# Designing a minibinder for a pyridoxamine 5'-phosphate oxidase family protein

The target is a pyridoxamine 5'-phosphate oxidase family protein from Actinomycetota.

Target sequence: MPPAPTLVAEATRRSGVVWVGSPTAAPTLVWHLWHDDAVYVVCGGSEQSLPALGPTATVTVRSKSGSRVVDWAASVHRVEPGTERWVEVAPLLAAARLNAADAAGLIARWATSSTVLRLSPTGVV

Starting binder sequence: SEAVEEAWRVFDMKEEQLEALMKGKLNPAQFRELQQRAEKFIADNADAEGDPKRAKLREVVRVNLAQLERLAQ

Backbone model:
């Protein structure tokens, strides 16, 4: 797979929050993890909400200067509990969550009550 | 995205503070200031039915304010 464009990666990595939308879903503000050239979001249950996106989404991130935004297109895939990707990423998301005294308990709750999405870049919009 | 650029102005605060709010850590006074700004925007655009761009922006602000209110409690 080609690497994400430098602009997408740099802007997204430096921001703690992004907007995620699709043709059918209003742009929604979410916290995220930038990891392995993709955005990861945990949503649903007691976590932040995100409307159903379908197979593609648009991610909007504010430039470091704050004077403009970058929109980039993403393919959307669910990270299934118990997969190799989940085992790699869920602890990173839990560490980023900041209020989790019990990371293992949080991850277990996500596996049953939330959804982890991977949004991987397909191009700059 | 024009709607996101305008919505971002409504939710304008330092990104660290906004990220903290999304993760359940924001100071209530800072959240109240953001809430008041978003509520004013929604009220100022209450008559937006005939302008699809204003109506969409109002909805984006309303949906995201509701999300932040849920996360802040």

Nothing here comes from a binding experiment; every structure and outcome is a computed prediction.

1. What happens when the starting binder takes valine in place of Ala7 in helix 1 and tryptophan in place of Met22 in helix 2? The pair is predicted to destabilize the complex greatly. Met22 lies against the target's Leu29, Val30, Trp31 and Gln48, whereas the tryptophan, in a shifted pose, meets Arg14, Ser15, Gly16 and Lys64. Valine only grazes target Trp19, where alanine rested. Added bulk at either site may be responsible, and the starting design remains the current lead.

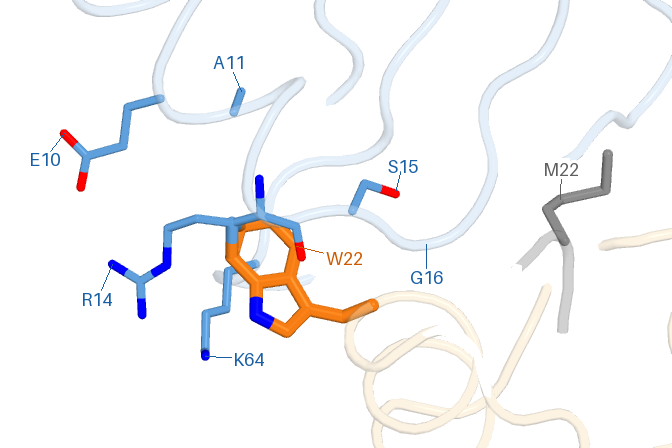
Tryptophan (new, orange) in place of Met22 (old, gray), superimposed, with target Glu10, Ala11, Arg14, Ser15, Gly16 and Lys64 in blue. These views use one predicted model apiece and draw its polar contacts as dashes; the description keeps to bonds found in a majority of the models.

2. How does the binder fare with lysine in place of Phe11 in helix 1 and arginine in place of Gln67 in helix 4? A large destabilization is predicted. In the current lead, Phe11 touches target Trp19, while Gln67 contacts target Gln48 and hydrogen-bonds to the Ser49 backbone. The mutant cannot be placed reliably on the target. A positive charge may suit either spot poorly, but the two effects cannot be separated.

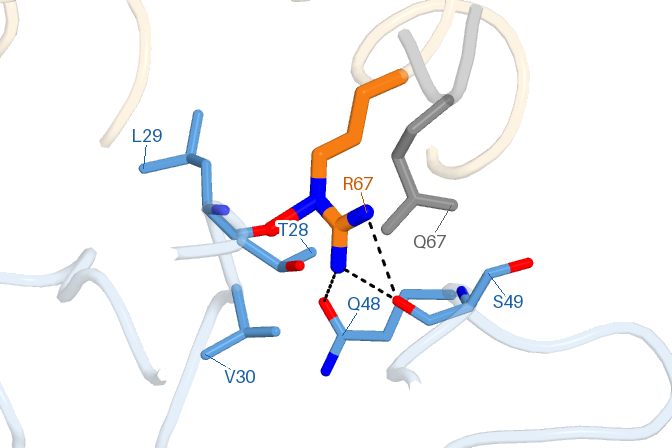
Arginine in place of Gln67, with target Thr28, Leu29, Val30, Gln48 and Ser49.

3. What does alanine in place of Glu5, in helix 1, do? Predicted stability stays about the same, and the mutation is not kept. Both side chains touch target Val69, which suggests that this contact does not need the acidic group.

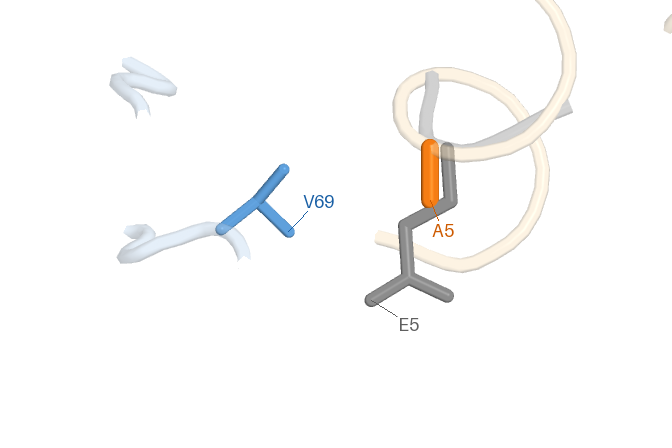
Alanine in place of Glu5, with target Val69.

4. What follows from leucine in place of Asn64, in helix 4? This mutation is predicted to destabilize the complex severely. Asn64 sits against target Trp19 and hydrogen-bonds to the backbone of target Pro27 and Leu29. Leucine is similar in size but has no side-chain amide to make those bonds, a likely reason why no dependable binding arrangement emerges.

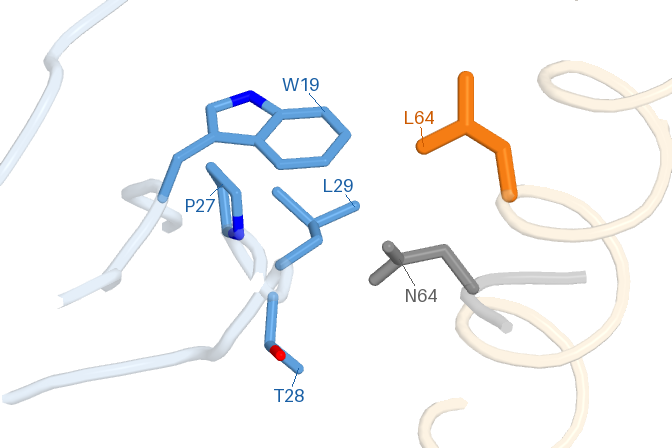
Leucine in place of Asn64, with target Trp19, Pro27, Thr28 and Leu29.

5. What about arginine in place of Glu5, together with glutamine in place of Lys25 in a binder loop? The complex is predicted to be about as stable as before, so the current lead stands. Arginine keeps the contact with target Val69 and glutamine the one with target Leu98, although binder Met22 loses touch with target Gln48. Charge seems to matter little at either mutated site.

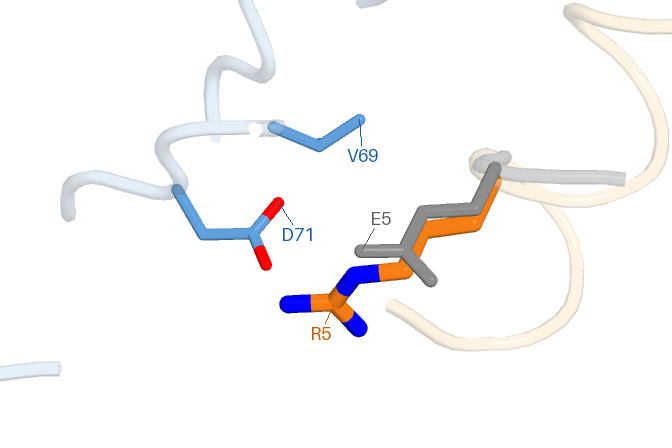
Arginine in place of Glu5, with target Val69 and Asp71.

6. How does the complex respond to alanine in place of Val60, in helix 4? The prediction is a strong destabilization. Valine only brushes the target's Trp19, Ala26 and Pro27, and alanine actually settles against Pro27. Yet despite some new contacts elsewhere, binder Val4 loses target Trp19 and Pro27, and binder Ala7 also loses Trp19. Valine's bulk may help to keep helix 1 seated, so a light contact need not mean a dispensable residue.

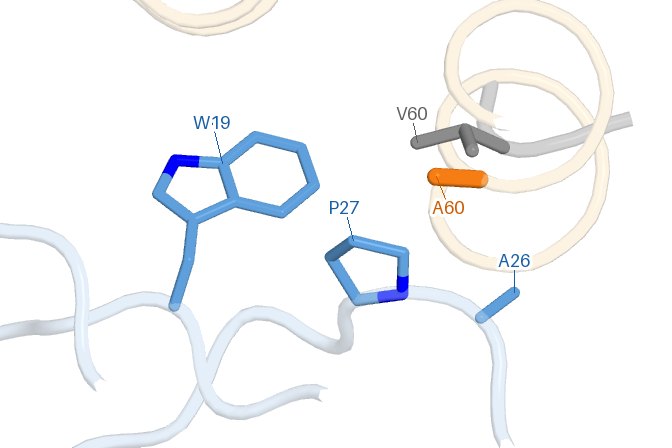
Alanine in place of Val60, with target Trp19, Ala26 and Pro27.

7. What is the effect of methionine in place of Gln67? It leaves predicted stability essentially unchanged and is not carried forward. Methionine still lies against target Gln48 and Ser49 and also reaches Thr28, but it gives up the hydrogen bond to the Ser49 backbone. The extra contact may roughly pay for the lost bond.

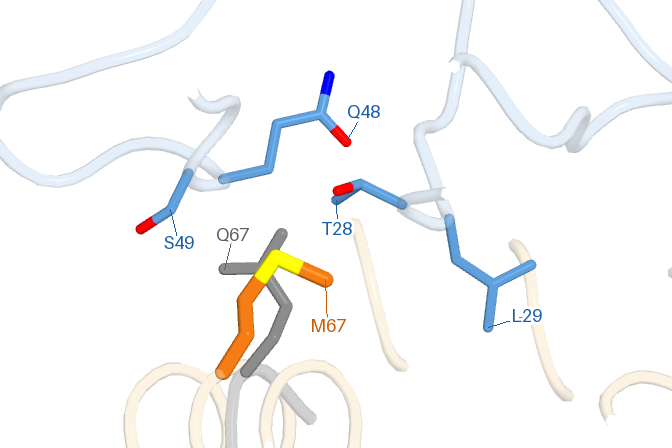
Methionine in place of Gln67, with target Thr28, Leu29, Gln48 and Ser49.

8. What happens with leucine in place of Phe11? It is predicted to stabilize the complex, and this mutant becomes the current lead. Leucine has less contact with target Trp19 than phenylalanine had, so the benefit is probably indirect. In helix 4, Asn64 and Gln67 gain target Thr28, and Asn64 also leans on Leu29. In helix 2, Leu18 and Met22 lose target Leu29, and Glu19 loses target Gly16. A smaller side chain that is still hydrophobic may let helix 4 settle closer.

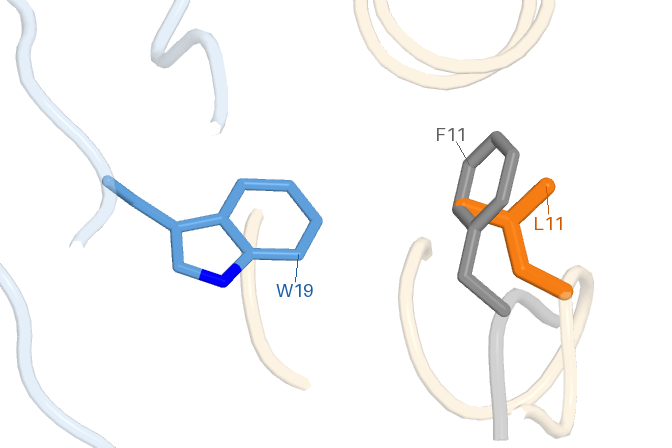
Leucine in place of Phe11, with target Trp19.

9. How does glutamine in place of Val60 fare? It is predicted to destabilize the complex greatly. Valine lies at the edge of the target's Trp19, Ala26 and Pro27, while the mutant has no trustworthy bound structure. Glutamine may be too long and polar for this nonpolar patch, just as alanine may be too small.

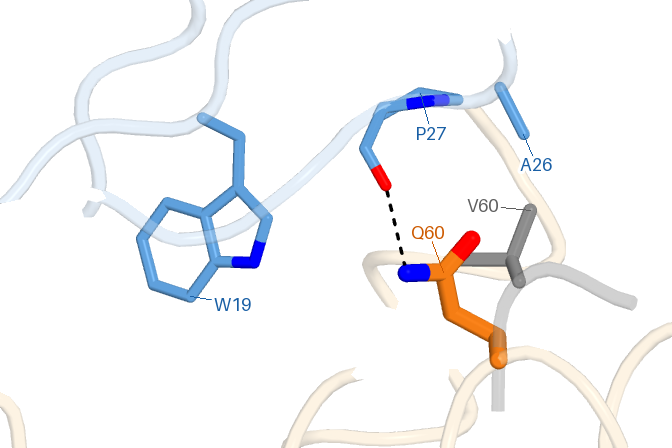
Glutamine in place of Val60, with target Trp19, Ala26 and Pro27.

10. What comes of isoleucine in place of Val63, in helix 4? Little changes in predicted stability, and valine stays. Valine rests on target Thr28, whereas isoleucine only skims Ala26 and Thr28, and binder Leu18 loses target Val17. The position appears to accept either branched hydrophobic side chain.

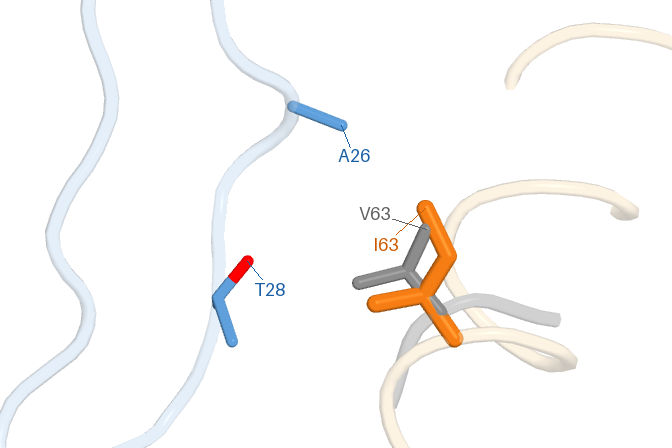
Isoleucine in place of Val63, with target Ala26 and Thr28.

11. What does valine in place of Glu59, also in helix 4, do? A severe destabilization is predicted. Glu59 has only a glancing contact with target Ala26, yet the mutant cannot be positioned with confidence. The contacts do not explain this, although valine's weaker tendency to form helices could contribute.

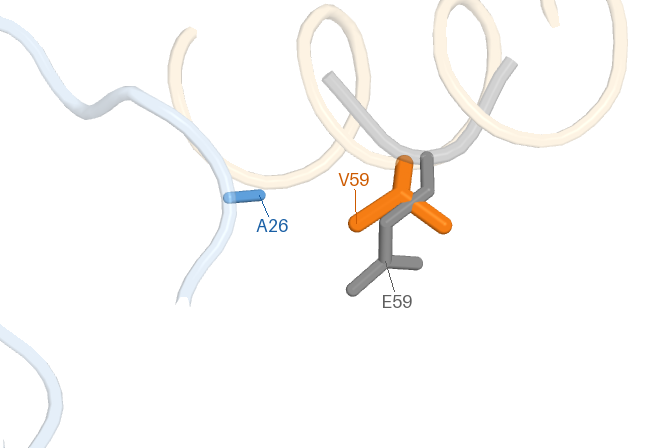
Valine in place of Glu59, overlaid on the earlier design's pose, with target Ala26.

12. What if alanine in place of Glu15, in helix 2, accompanies glutamine in place of Val60? Together they are predicted to destabilize the complex greatly. In the current lead, Glu15 just grazes target Gly16 and Val60 borders the patch around target Trp19; the mutant's contacts are too uncertain to describe. Because the glutamine is very damaging alone, this says little about binder position 15.

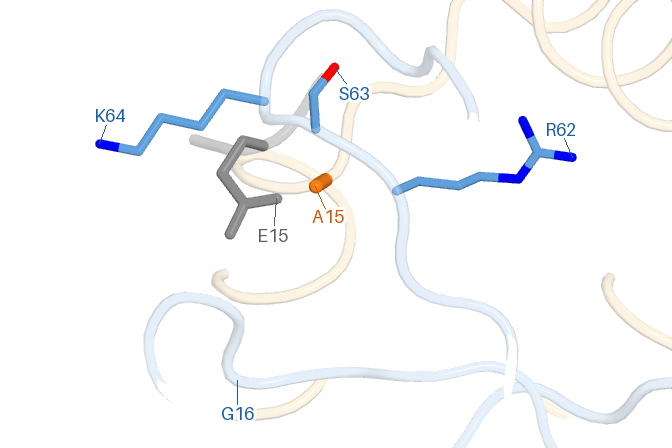
Alanine in place of Glu15, with target Gly16, Arg62, Ser63 and Lys64.

13. How do glutamine in place of Val60 and isoleucine in place of Val63 behave together? The complex is predicted to be strongly destabilized. The two valines lie along the target's Trp19, Ala26, Pro27 and Thr28, and with both replaced no reliable pose is found. The single mutants point to glutamine as the cause, with isoleucine offering no rescue.

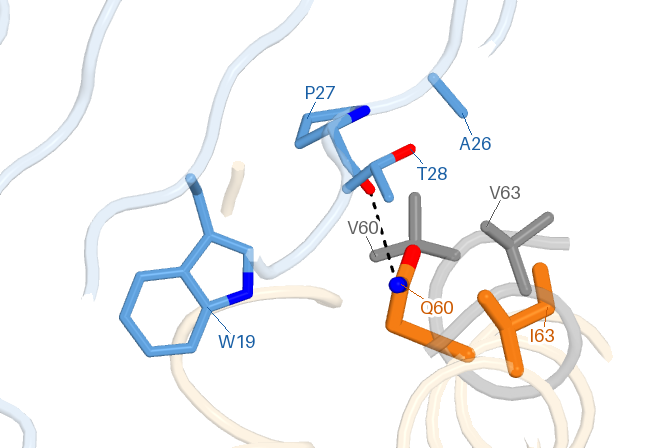
Glutamine in place of Val60 and isoleucine in place of Val63, with target Trp19, Ala26, Pro27 and Thr28.

14. What results from methionine in place of Leu18 in helix 2 and arginine in place of Glu39 in helix 3? The pair is predicted to stabilize the complex, and both join Leu11 in the current lead. Leu18 touches target Val17, while the longer, flexible methionine spans Val17 and Leu29. Binder Trp8, Glu19 and Met22 gain target Val17, Gly16 and Leu29 respectively, though helix 4 gives up some contact with target Thr28 and Leu29. Position 39 has no lasting target contact before or after, so methionine offers the more visible explanation, but neither mutation is tested alone.

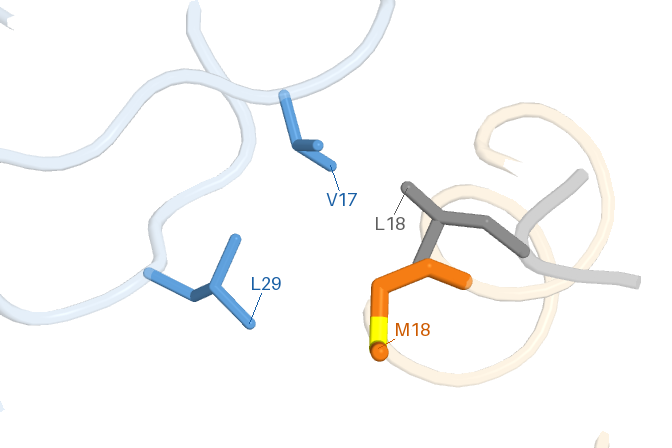
Methionine in place of Leu18, with target Val17 and Leu29.

15. What happens with alanine in place of both Glu5 and Glu15? This mutant is predicted to destabilize the complex greatly. In the current lead, Glu5 hydrogen-bonds to the backbone of target Val69, and Glu15 to target Ser15. The alanines lose both bonds, while binder Ala7 leaves target Trp19 and binder Trp8 leaves target Val17 and Leu29. Alanine at position 5 was harmless earlier, which casts suspicion on position 15, but Glu5 had no such hydrogen bond to lose then.

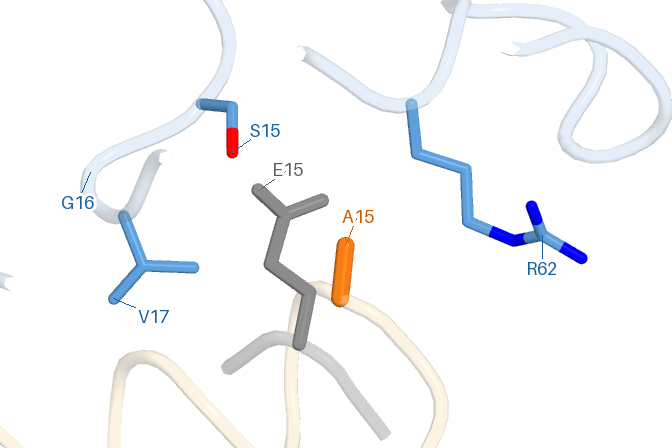
Alanine in place of Glu15, with target Ser15, Gly16, Val17 and Arg62.

16. What about aspartate in place of both Ser1, at the binder's amino terminus, and Asn64? The predicted destabilization is large. Ser1 only brushes the target's Thr60, Val69 and Asp71, whereas Asn64 bonds to the backbone of target Pro27 and Leu29. The mutant has no well-defined bound position. Charged aspartate keeps asparagine's shape but cannot donate a side-chain hydrogen bond, an explanation that also fits leucine at 64, although position 1 may contribute.

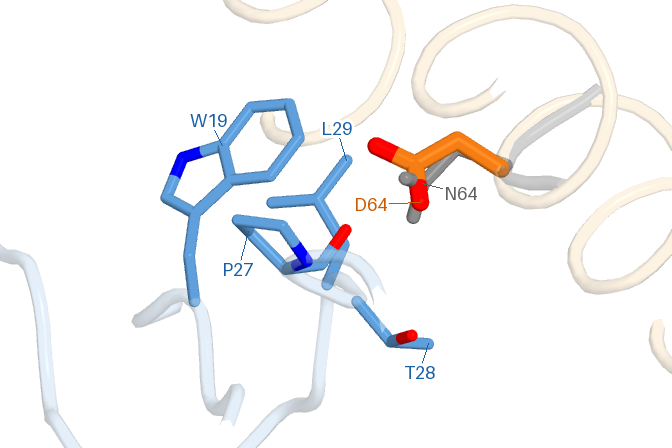
Aspartate in place of Asn64, overlaid on the earlier design's pose, with target Trp19, Pro27, Thr28 and Leu29.

17. How does the binder fare with glutamine in place of Glu5 and serine in place of Glu15? These mutations are predicted to destabilize the complex sharply. Glutamine still touches target Val69 but lacks the backbone hydrogen bond. The new serine loses target Ser15 and only skims Arg62, and binder Trp8 again leaves target Val17 and Leu29. Polarity alone seems insufficient at one or both sites; serine may simply be too short.

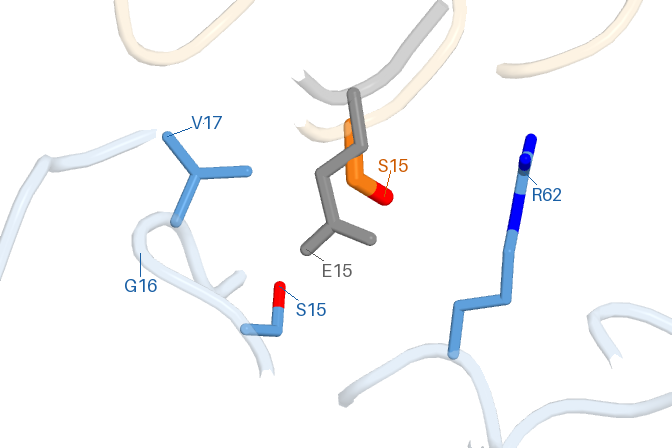
Serine in place of Glu15, with target Ser15, Gly16, Val17 and Arg62.

18. What do glutamine in place of Ala7 and glycine in place of Leu11 do? They are predicted to destabilize the complex severely. Ala7 rests on target Trp19, and Leu11 lightly touches target Trp19 and Leu29. Neither replacement holds a contact, and binder Trp8 loses target Val17 and Leu29. Glutamine may be too large for its spot, while glycine removes hydrophobic surface and may loosen helix 1; either could account for the result.

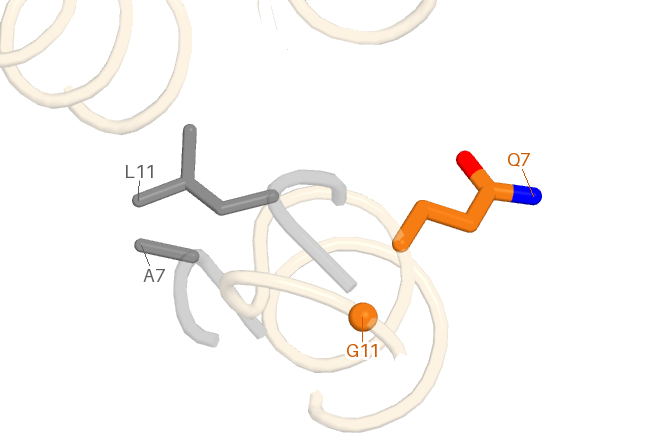
Glutamine in place of Ala7 and glycine in place of Leu11, with the old and new binders superimposed.

19. What is the effect of glutamate in place of Val4, in helix 1? A large destabilization is predicted, and the current lead is kept. Valine nestles among the target's Trp19, Pro27 and Thr60, whereas glutamate finds no consistent partner. Binder Glu5 and Ala7 also lose their hold on target Val69 and Trp19 respectively. Burying a charge against this largely nonpolar surface is probably too costly.

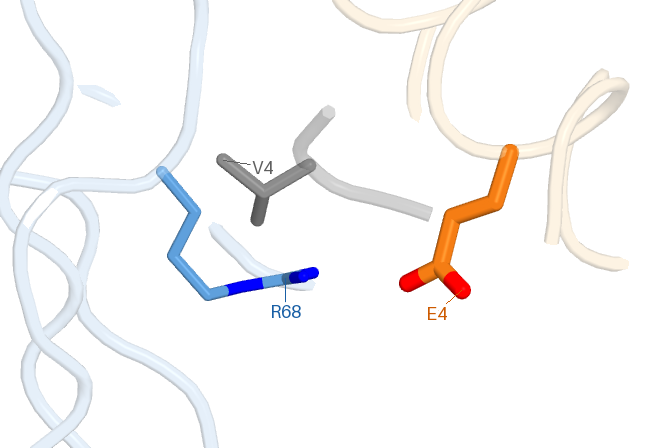
Glutamate in place of Val4, with the binders superimposed and target Arg68 shown.

The best design overall is mutant 14, which carries leucine in place of Phe11, methionine in place of Leu18 and arginine in place of Glu39. Its complex is predicted to be far more stable than the starting one, and its interface is modelled with confidence.

Final binder sequence: SEAVEEAWRVLDMKEEQMEALMKGKLNPAQFRELQQRARKFIADNADAEGDPKRAKLREVVRVNLAQLERLAQ

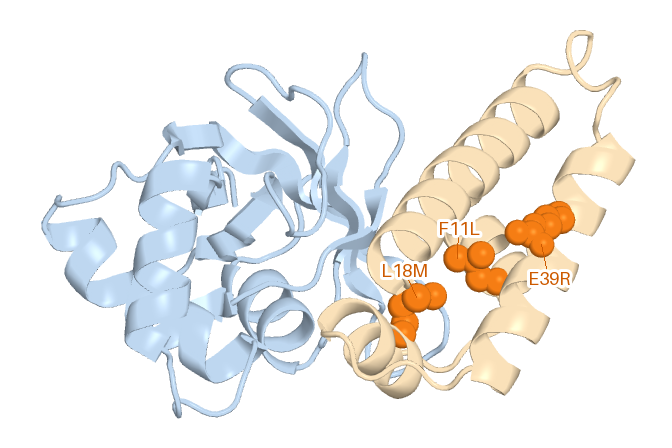
The whole final complex, with the target pale blue, the binder pale orange and the side chains that differ from the start as orange spheres.

The predictions favor a binder that surrounds target Trp19 with small to medium nonpolar side chains: valine at 4 and 60, alanine at 7, and leucine over phenylalanine at 11. Beside them, they favor asparagine at 64, whose amide bonds to the backbone of target Pro27 and Leu29. Larger hydrophobic residues, binder Trp8, Met18 and Met22, cover the target's Val17, Leu29 and Val30. Binder Glu5 and Glu15 add hydrogen bonds to target Val69 and Ser15, and are best not replaced together.

There appears to be some freedom at binder positions 25, 63 and 67. The clearest things to avoid are a negative charge at 4, a smaller or a longer polar residue at 60, loss of the amide at 64, and valine at 59. Paired mutations also argue, less directly, against extra bulk at 7 or 22 and against lysine or glycine at 11.